Biochemist: Our target is a pentapeptide repeat-containing protein from the Terrabacteria group, possibly just one domain of it.
Target sequence: MTKKLKDKDLRATDFRGAYLIAADMRNTDLRAVNFIGADLRDTDFSGANLSTSMYLTQMQINSAKGDVKTLLPSHIQRPSHWIN
Starting minibinder, 81 residues: MKLKKVKESDLKEFRELIRRLNNAETIEEAADLLLKFDLARASGKMDDDVFNGIIKETVRELKDDKIFDAFFEEVNKKIQQ

Here is the predicted structure of the unmutated complex.
């Protein structure tokens, strides 16, 4: 089941434990979002602003997709498999 | 649980700080209080929905993007500690 969340302002959304596998989250504003326990495998964050998303882990982001425009929290390294 | 009654003075202080956020000191003080609420949530002393409501209220109050980003960057920094 693919969630269609592209271009939305999702600030402060509670995504605790959310099933977001392969969700389309391109160009979303995800500041202050709670990602505790969320499954982000293959979630597309291209162009999204995660810079102040809360509780993101490196493993969650490594499992996701993104691009050079994706903004990440300072404790998260951009995965090398994110091209562009 | 009596989390709201026990924490009313902290919540009042937090809301006051958020209204007047204008420098690094007030940002750090407000972030400390938000993390105190998060610790209460994590320990079962505050409902998750109550904490999430505080976050949503804060987002509504912080209309200046620079202040918004600075505040939640400080929050994230403290979470990582």
């Amino acid at each position: 089941m693919t969630k269609k969340l592209k271009d939305k302002d999702l600030r402060a959304t509670d995504f605790r434990g959310a099933y977001l596998i392969a969700a389309d989250m391109r160009n979303t504003d995800l500041r202050a979002v709670n990602f505790i326990g969320a499954d982000l495998r293959d979630t597309d964050f291209s162009g999204a602003n995660l810079s102040t998303s809360m509780y993101l882990t490196q493993m969650q982001i490594n499992s996701a997709k993104g691009d050079v425009k994706t903004l990440l929290p300072s404790h998260i390294q951009r995965p090398s498999h994110w091209i562009n | 649980m009596k989390l709201k009654k026990v924490k009313e003075s902290d919540l009042k202080e937090f809301r006051e700080l958020i209204r007047r956020l204008n420098n690094a000191e007030t940002i750090e003080e407000a972030a400390d209080l938000l993390l105190k609420f998060d610790l209460a949530r994590a320990s079962g002393k505050m409902d998750d929905d109550v904490f999430n409501g505080i976050i949503k209220e804060t987002v509504r109050e912080l209309k200046d993007d620079k202040i918004f980003d600075a505040f939640f960057e400080e929050v994230n920094k403290k979470i990582q500690q």
All the structures and outcomes we discuss are computed, and no laboratory measurement says whether any of these designs binds. The first variant makes four swaps at once: R41D in helix 2, with D48I, N52D and K56L in helix 3. How does it do against the starting design, our first reference?

Structural biologist: It is predicted to be strongly harmful, so the reference stays as it is. There, the binder's Asp48 forms a salt bridge with target Arg16, and Asn52 hydrogen-bonds to target Asp14. Arg41 sits near Arg16, a like-charge pairing, while Lys56 only grazes target Ala12. The variant has no reliably modelled placement, so its new contacts can't be read. One plausible reason is charge: Ile48 gives up the partner for Arg16, and Asp52 would bring a second negative charge towards Asp14. The four swaps can't be separated, though.

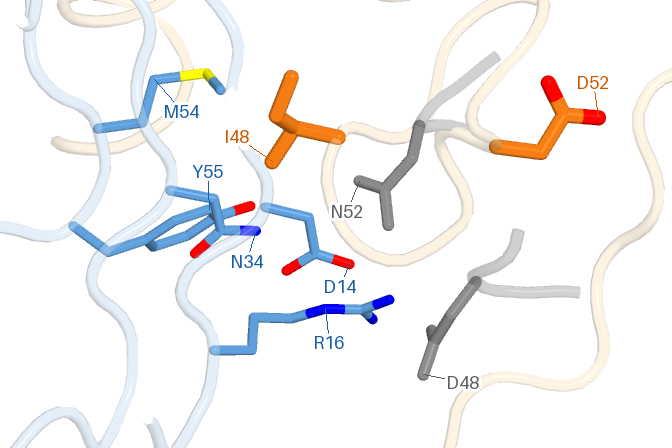
Close-up of N52D and D48I near target residues Asp14, Arg16, Asn34, Met54 and Tyr55, with the old side chains in gray, the new ones in orange and the target in blue. These views use one predicted model apiece and draw its polar contacts as dashes; the discussion ignores those that don't recur across predictions.

Biochemist: Next is a single swap in helix 4, E73K, which reverses a charge. What does that do?

Structural biologist: Predicted affinity is about the same, and the swap is not carried forward. Glu73 makes only a slight contact with target Thr52, and Lys73 does likewise. Elsewhere, the binder's Phe51 now packs against target Met54. Thr52 carries no charge, which may be why reversing the sign here matters so little.

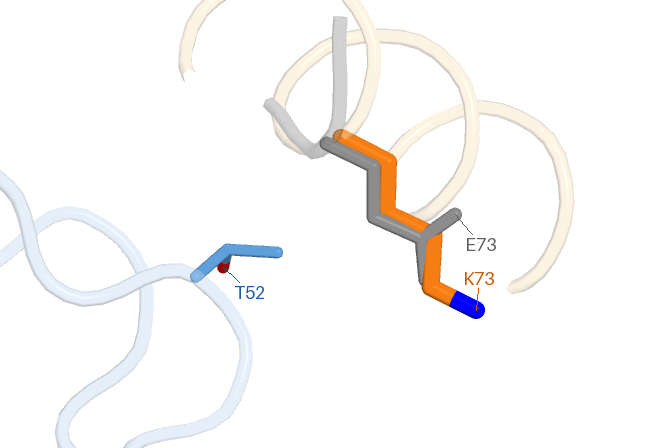
Close-up of E73K beside target Thr52.

Biochemist: Now V59A, in helix 3. Val59 packs against target Arg11 and Ala12, so this trims a side chain that is in contact. Does it cost anything?

Structural biologist: No, the variant comes out ahead in the prediction and becomes the new reference. Ala59 keeps just a light touch on Ala12 and gives up the packing on Arg11. Since less contact goes with a better result, I infer that a small side chain fits this spot more comfortably.

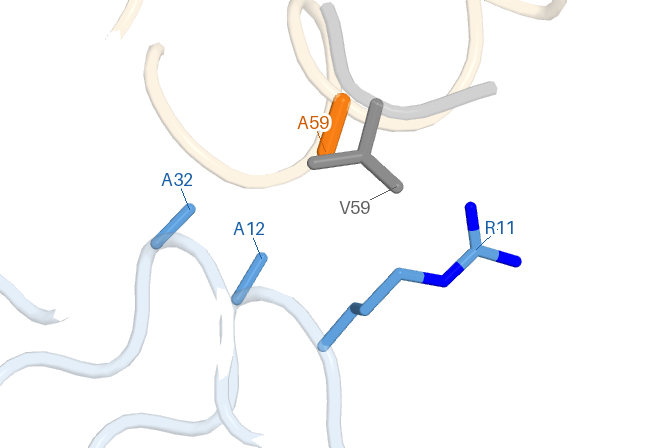
Close-up of V59A with target residues Arg11, Ala12 and Ala32.

Biochemist: Then consider A59T at the same position. Threonine is about as bulky as valine, but it has a hydroxyl group.

Structural biologist: Predicted binding is weaker, so Ala59 stays. Thr59 does regain the packing on target Arg11 and Ala12, yet the extra contact brings no benefit. That agrees with the valine result: bulk seems to be the problem here, and a polar group doesn't rescue it.

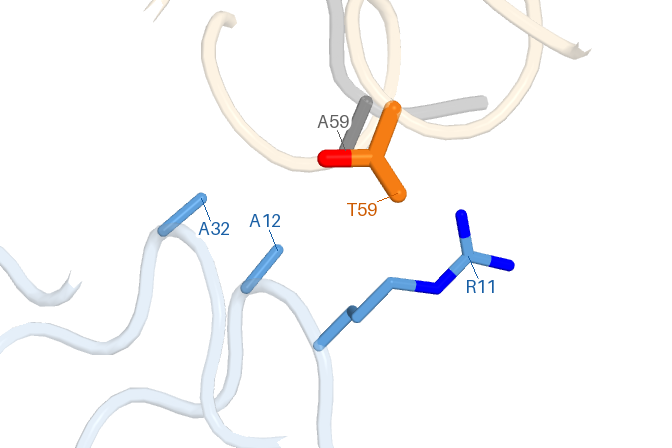
Close-up of A59T with target residues Arg11, Ala12 and Ala32.

Biochemist: In helix 4, F72R replaces an aromatic side chain with a long, charged one. What was Phe72 doing?

Structural biologist: It packs on target Ala32 and Thr52, and replacing it is predicted to be severely harmful. The reference is unchanged. The variant's pose is too uncertain to show what Arg72 touches. A likely reason is that a positive charge is a poor substitute for a greasy ring against alanine.

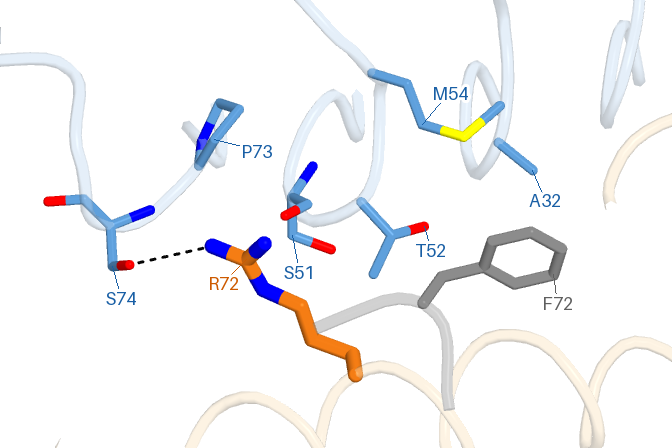
Close-up of F72R with target residues Ala32, Ser51, Thr52, Met54, Pro73 and Ser74.

Biochemist: R41K, in helix 2, keeps the positive charge. In the current reference, Arg41 only brushes target Ile36 and Tyr55. Is this swap conservative in practice?

Structural biologist: Not according to the model: the variant comes out behind and is dropped. Lys41 packs against target Arg16, placing two positive charges together, and the binder's Asp48 loses its salt bridge with that same arginine. Asp49 also moves away from target Asp14, which relieves a like-charge pairing but evidently doesn't compensate. Repulsion around Arg16 is the probable cause.

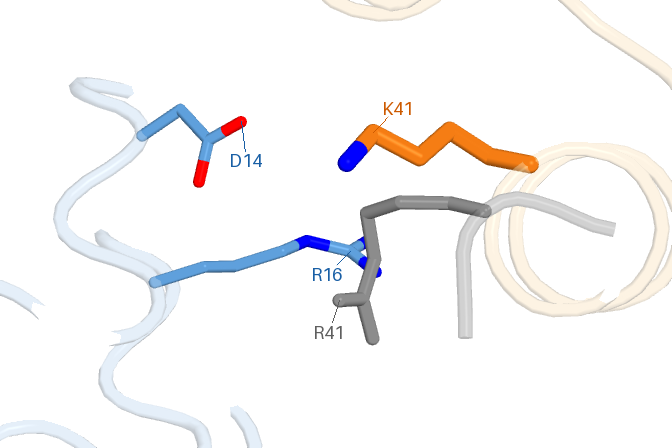
Close-up of R41K near target residues Asp14 and Arg16, with the old binder laid onto the new pose.

Biochemist: The next variant combines D38E in helix 2 with F68I, D69N and Q80R in helix 4. Several of those residues touch the target, don't they?

Structural biologist: All four do, and the modelled interface deteriorates badly, so none of the swaps is kept. Glu38 preserves Asp38's hydrogen bond and packing with target Tyr55. Ile68 still packs on target Arg31 but loses Phe68's contacts with Arg11 and Ala32. Asn69 has a hydrogen bond to Arg31 where Asp69 had a salt bridge. Arg80 keeps the packing on target His75 and adds hydrogen bonds to Ser74 and His75. Away from the swaps, Asn52 stops packing on target Asp14, while Asn76 gains a hydrogen bond to the backbone of Thr52. Weaker pairing with Arg31 may contribute, but the blame can't be assigned to any one swap.

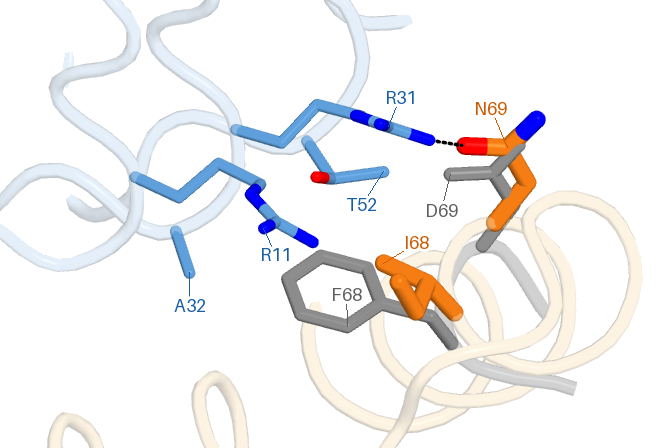
Close-up of F68I and D69N with target residues Arg11, Arg31, Ala32 and Thr52.

Biochemist: K56N, in helix 3, is on its own this time. Lys56 grazes target Ala12, so is there much to lose?

Structural biologist: Something is lost, because predicted affinity is lower and Lys56 remains. The contacts don't explain why. Asn56 lightly touches both Arg11 and Ala12, and the binder's Glu73 even gains packing on target Thr52.

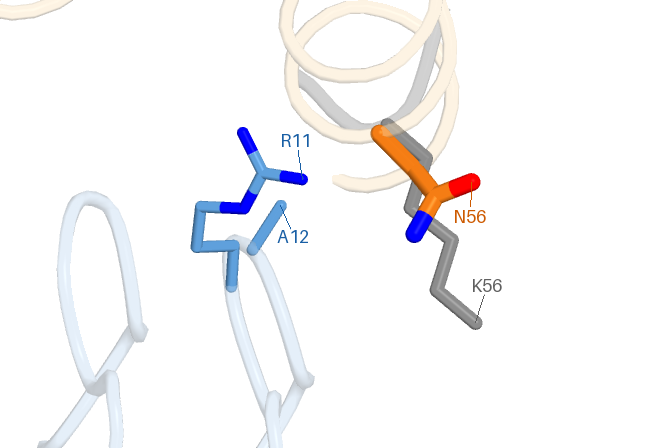
Close-up of K56N with target residues Arg11 and Ala12.

Biochemist: What about Q80N, near the end of helix 4? Gln80 packs on target His75, and asparagine is one carbon shorter with the same amide group.

Structural biologist: This swap is predicted to be helpful, and Asn80 goes into the reference. It still packs on His75 and now hydrogen-bonds to it as well. That added polar contact is a reasonable explanation for the gain.

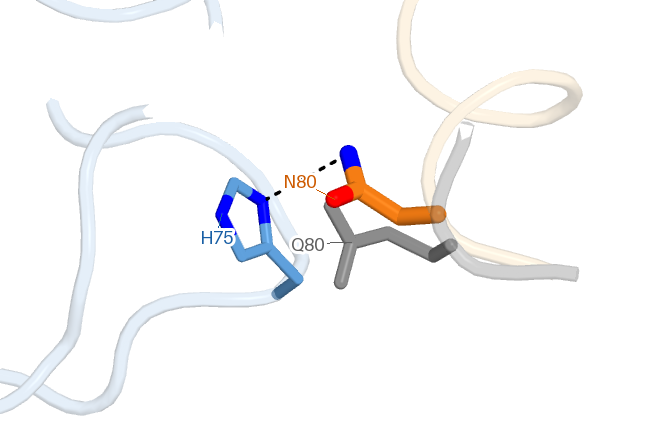
Close-up of Q80N beside target His75.

Biochemist: F51H, in helix 3, trades one ring for a more polar one. Phe51 packs on target Tyr55. Is being aromatic enough?

Structural biologist: Apparently not, since predicted binding is far weaker and Phe51 is retained. His51 only skims Tyr55. My inference is that this contact depends on a hydrophobic ring, and histidine is too polar to replace it.

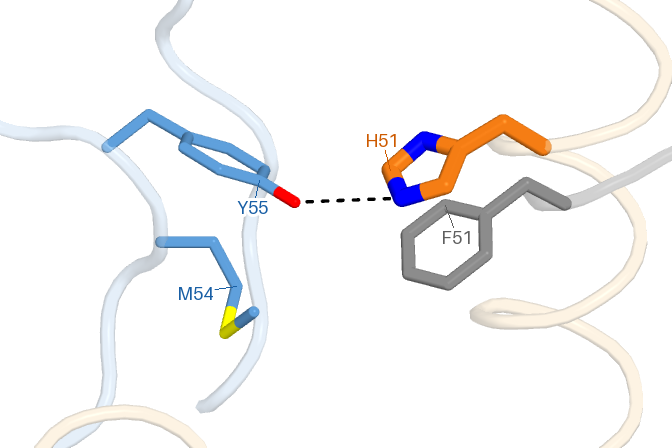
Close-up of F51H with target residues Met54 and Tyr55.

Biochemist: Back to position 73 in helix 4, now with E73D. The charge stays, but the side chain is shorter. In the current reference, Glu73 packs on target Thr52.

Structural biologist: The variant is predicted to be harmful, and Glu73 stays. Asp73 barely reaches Thr52, although the binder's Arg41 gains packing on target Tyr55. Reach may matter more than charge here, which would also fit the near-neutral result for lysine, another long side chain.

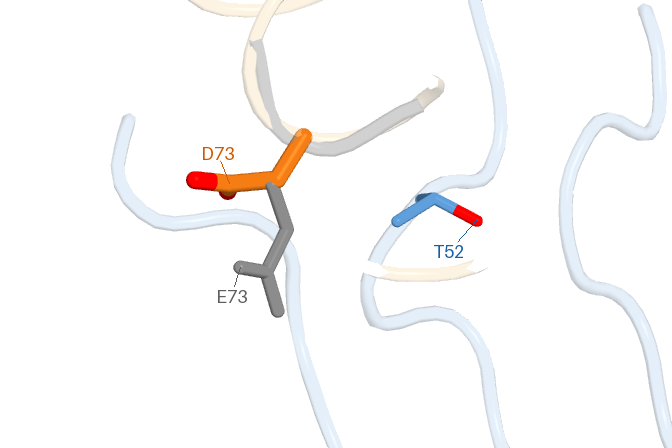
Close-up of E73D beside target Thr52.

Biochemist: Also in helix 4, I79S puts a small polar group where Ile79 packs on target Tyr55. How much does that matter?

Structural biologist: A great deal: the variant falls far behind in the prediction, and the reference doesn't change. Ser79 has no lasting contact with the target. The likely reason is the loss of a hydrophobic surface against the tyrosine ring.

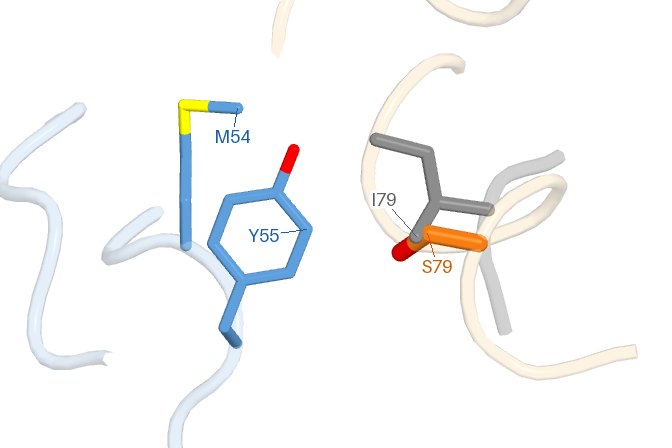
Close-up of I79S with target residues Met54 and Tyr55.

Biochemist: D32S is in helix 2, at a position that doesn't contact the target. Does it register at all?

Structural biologist: It does. Predicted affinity is higher, and Ser32 joins the reference. Neither Asp32 nor Ser32 has a steady contact with the target, so the interface offers no explanation.

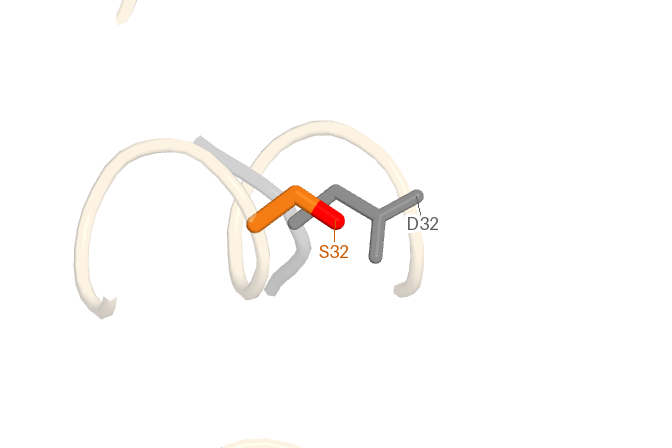
Close-up of D32S, where no target residue is close enough to be drawn.

Biochemist: Another four-way variant follows: D38N and R41Q in helix 2, with F72M and V75T in helix 4. What happens to their contacts?

Structural biologist: The combination is predicted to be strongly harmful and is set aside. Asn38 loses both the hydrogen bond and the packing that Asp38 had with target Tyr55. Gln41 and Thr75 lose the faint contacts of Arg41 with Ile36 and Tyr55, and of Val75 with Met54. Met72, in contrast, keeps all of Phe72's packing on Ala32, Thr52 and Met54. Further away, Asp48 loses its salt bridge with Arg16, Asn52 its hydrogen bond to Asp14, and Phe68 its packing on Arg11. There are gains too: Glu73 packs on Thr52, Ile79 packs on Met54, and Asn76 hydrogen-bonds to the backbone of Thr52. The lost polar contacts probably outweigh these, but no single swap can be held responsible.

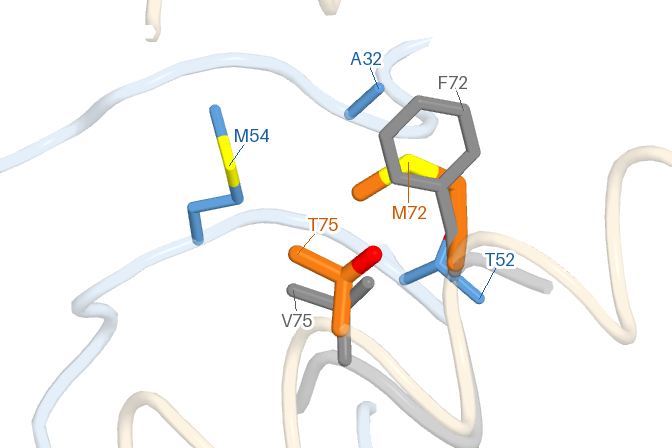
Close-up of F72M and V75T with target residues Ala32, Thr52 and Met54.

Biochemist: D38W tests position 38 in helix 2 by itself. Could a large aromatic side chain stack on target Tyr55 instead?

Structural biologist: It doesn't in this model, and the variant is predicted to be much weaker, so Asp38 remains. Trp38 makes no steady contact with the target, and the hydrogen bond to Tyr55 disappears. Ile79 gains packing on target Met54, and Asp49 is no longer close to Asp14, but neither change makes up the difference. I'd infer that a bulky, mostly nonpolar side chain can't take over the role of a small acidic one here.

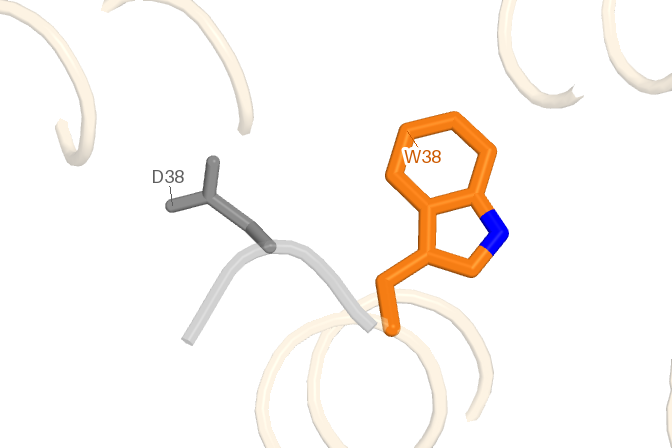
Close-up of D38W, with the old binder laid onto the new pose and no target residue close enough to be drawn.

Biochemist: The next variant has L11I in helix 1, L34F and A42R in helix 2, and V50K in helix 3. None of the original four residues touches the target. Do the replacements?

Structural biologist: Only one does, and the modelled interface improves, so all four swaps enter the reference. Phe34 now packs on target Met54, while Ile11, Arg42 and Lys50 remain without steady contacts. Around target Arg16, Asp48 exchanges its salt bridge for a hydrogen bond from its backbone, Asn52 gains packing, and Asp49 is no longer in a like-charge pairing with Asp14. The new aromatic contact may help, but the swaps came together and the credit can't be divided.

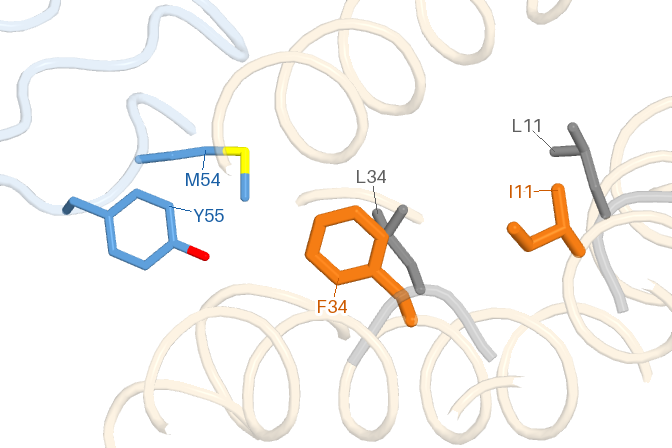
Close-up of L34F and L11I with target residues Met54 and Tyr55.

Biochemist: And K36Y, in helix 2? Lys36 has no contact with the target.

Structural biologist: Neither does Tyr36, and the swap is predicted to be harmless, with affinity about level. It isn't adopted. With no contact before or after, a flat result is unsurprising.

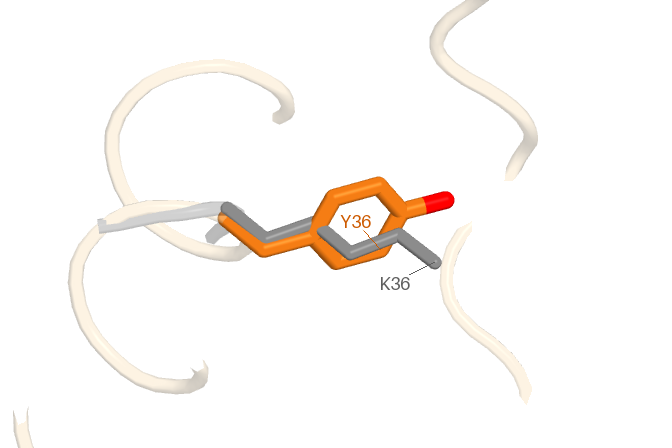
Close-up of K36Y, where no target residue is close enough to be drawn.

Biochemist: Which design does that leave in front?

Structural biologist: The reference carrying V59A, Q80N, D32S, L11I, L34F, A42R and V50K. It is predicted to be far better than the starting design, with a confidently modelled interface.
Final design: MKLKKVKESDIKEFRELIRRLNNAETIEEAASLFLKFDLARRSGKMDDDKFNGIIKETARELKDDKIFDAFFEEVNKKINQ

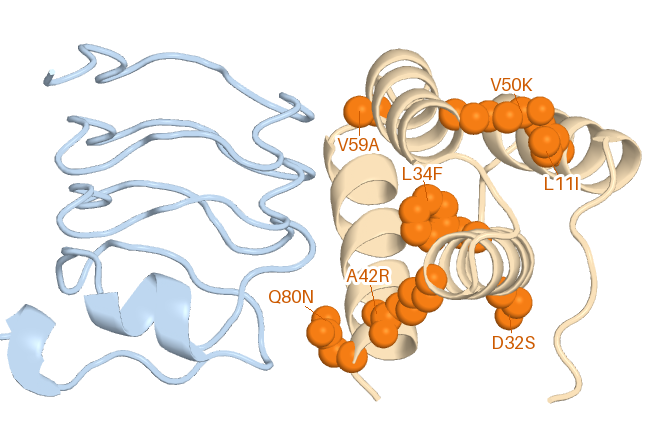
The whole final complex, with the target in pale blue, the binder in pale orange and the side chains that differ from the start shown as orange spheres.

Biochemist: So what does this target want from a binder?

Structural biologist: The predictions favor hydrophobic side chains facing target Ala32, Thr52, Met54 and Tyr55. Phe51, Phe72 and Ile79 fill that role, and polar or charged replacements at those positions cost a lot. Phe34 may add to it, though it was never tested alone.

Around that patch, charge and polarity need matching. Target Arg16 favors acidic partners: in the final model, Asp49 forms a salt bridge with it and Asp48 a backbone hydrogen bond. Lysine at position 41 is best avoided, because it crowds the same arginine. Asp65 and Asp69 pair with target Arg31; Asp65 was never varied, and Asp69 only within a group. Asn52 hydrogen-bonds to target Asp14 and Asn34, while an acid there is suspect but unproven. Asp38 suits Tyr55, and tryptophan does not replace it.

Size matters too. Position 59 favors alanine over valine or threonine, position 80 favors asparagine over glutamine for meeting His75, and position 73 seems to need a longer side chain than aspartate. Lys56 is also worth keeping, for reasons the contacts don't reveal. D32S adds a final caution: a swap can improve the prediction without touching the target, so counting contacts isn't enough.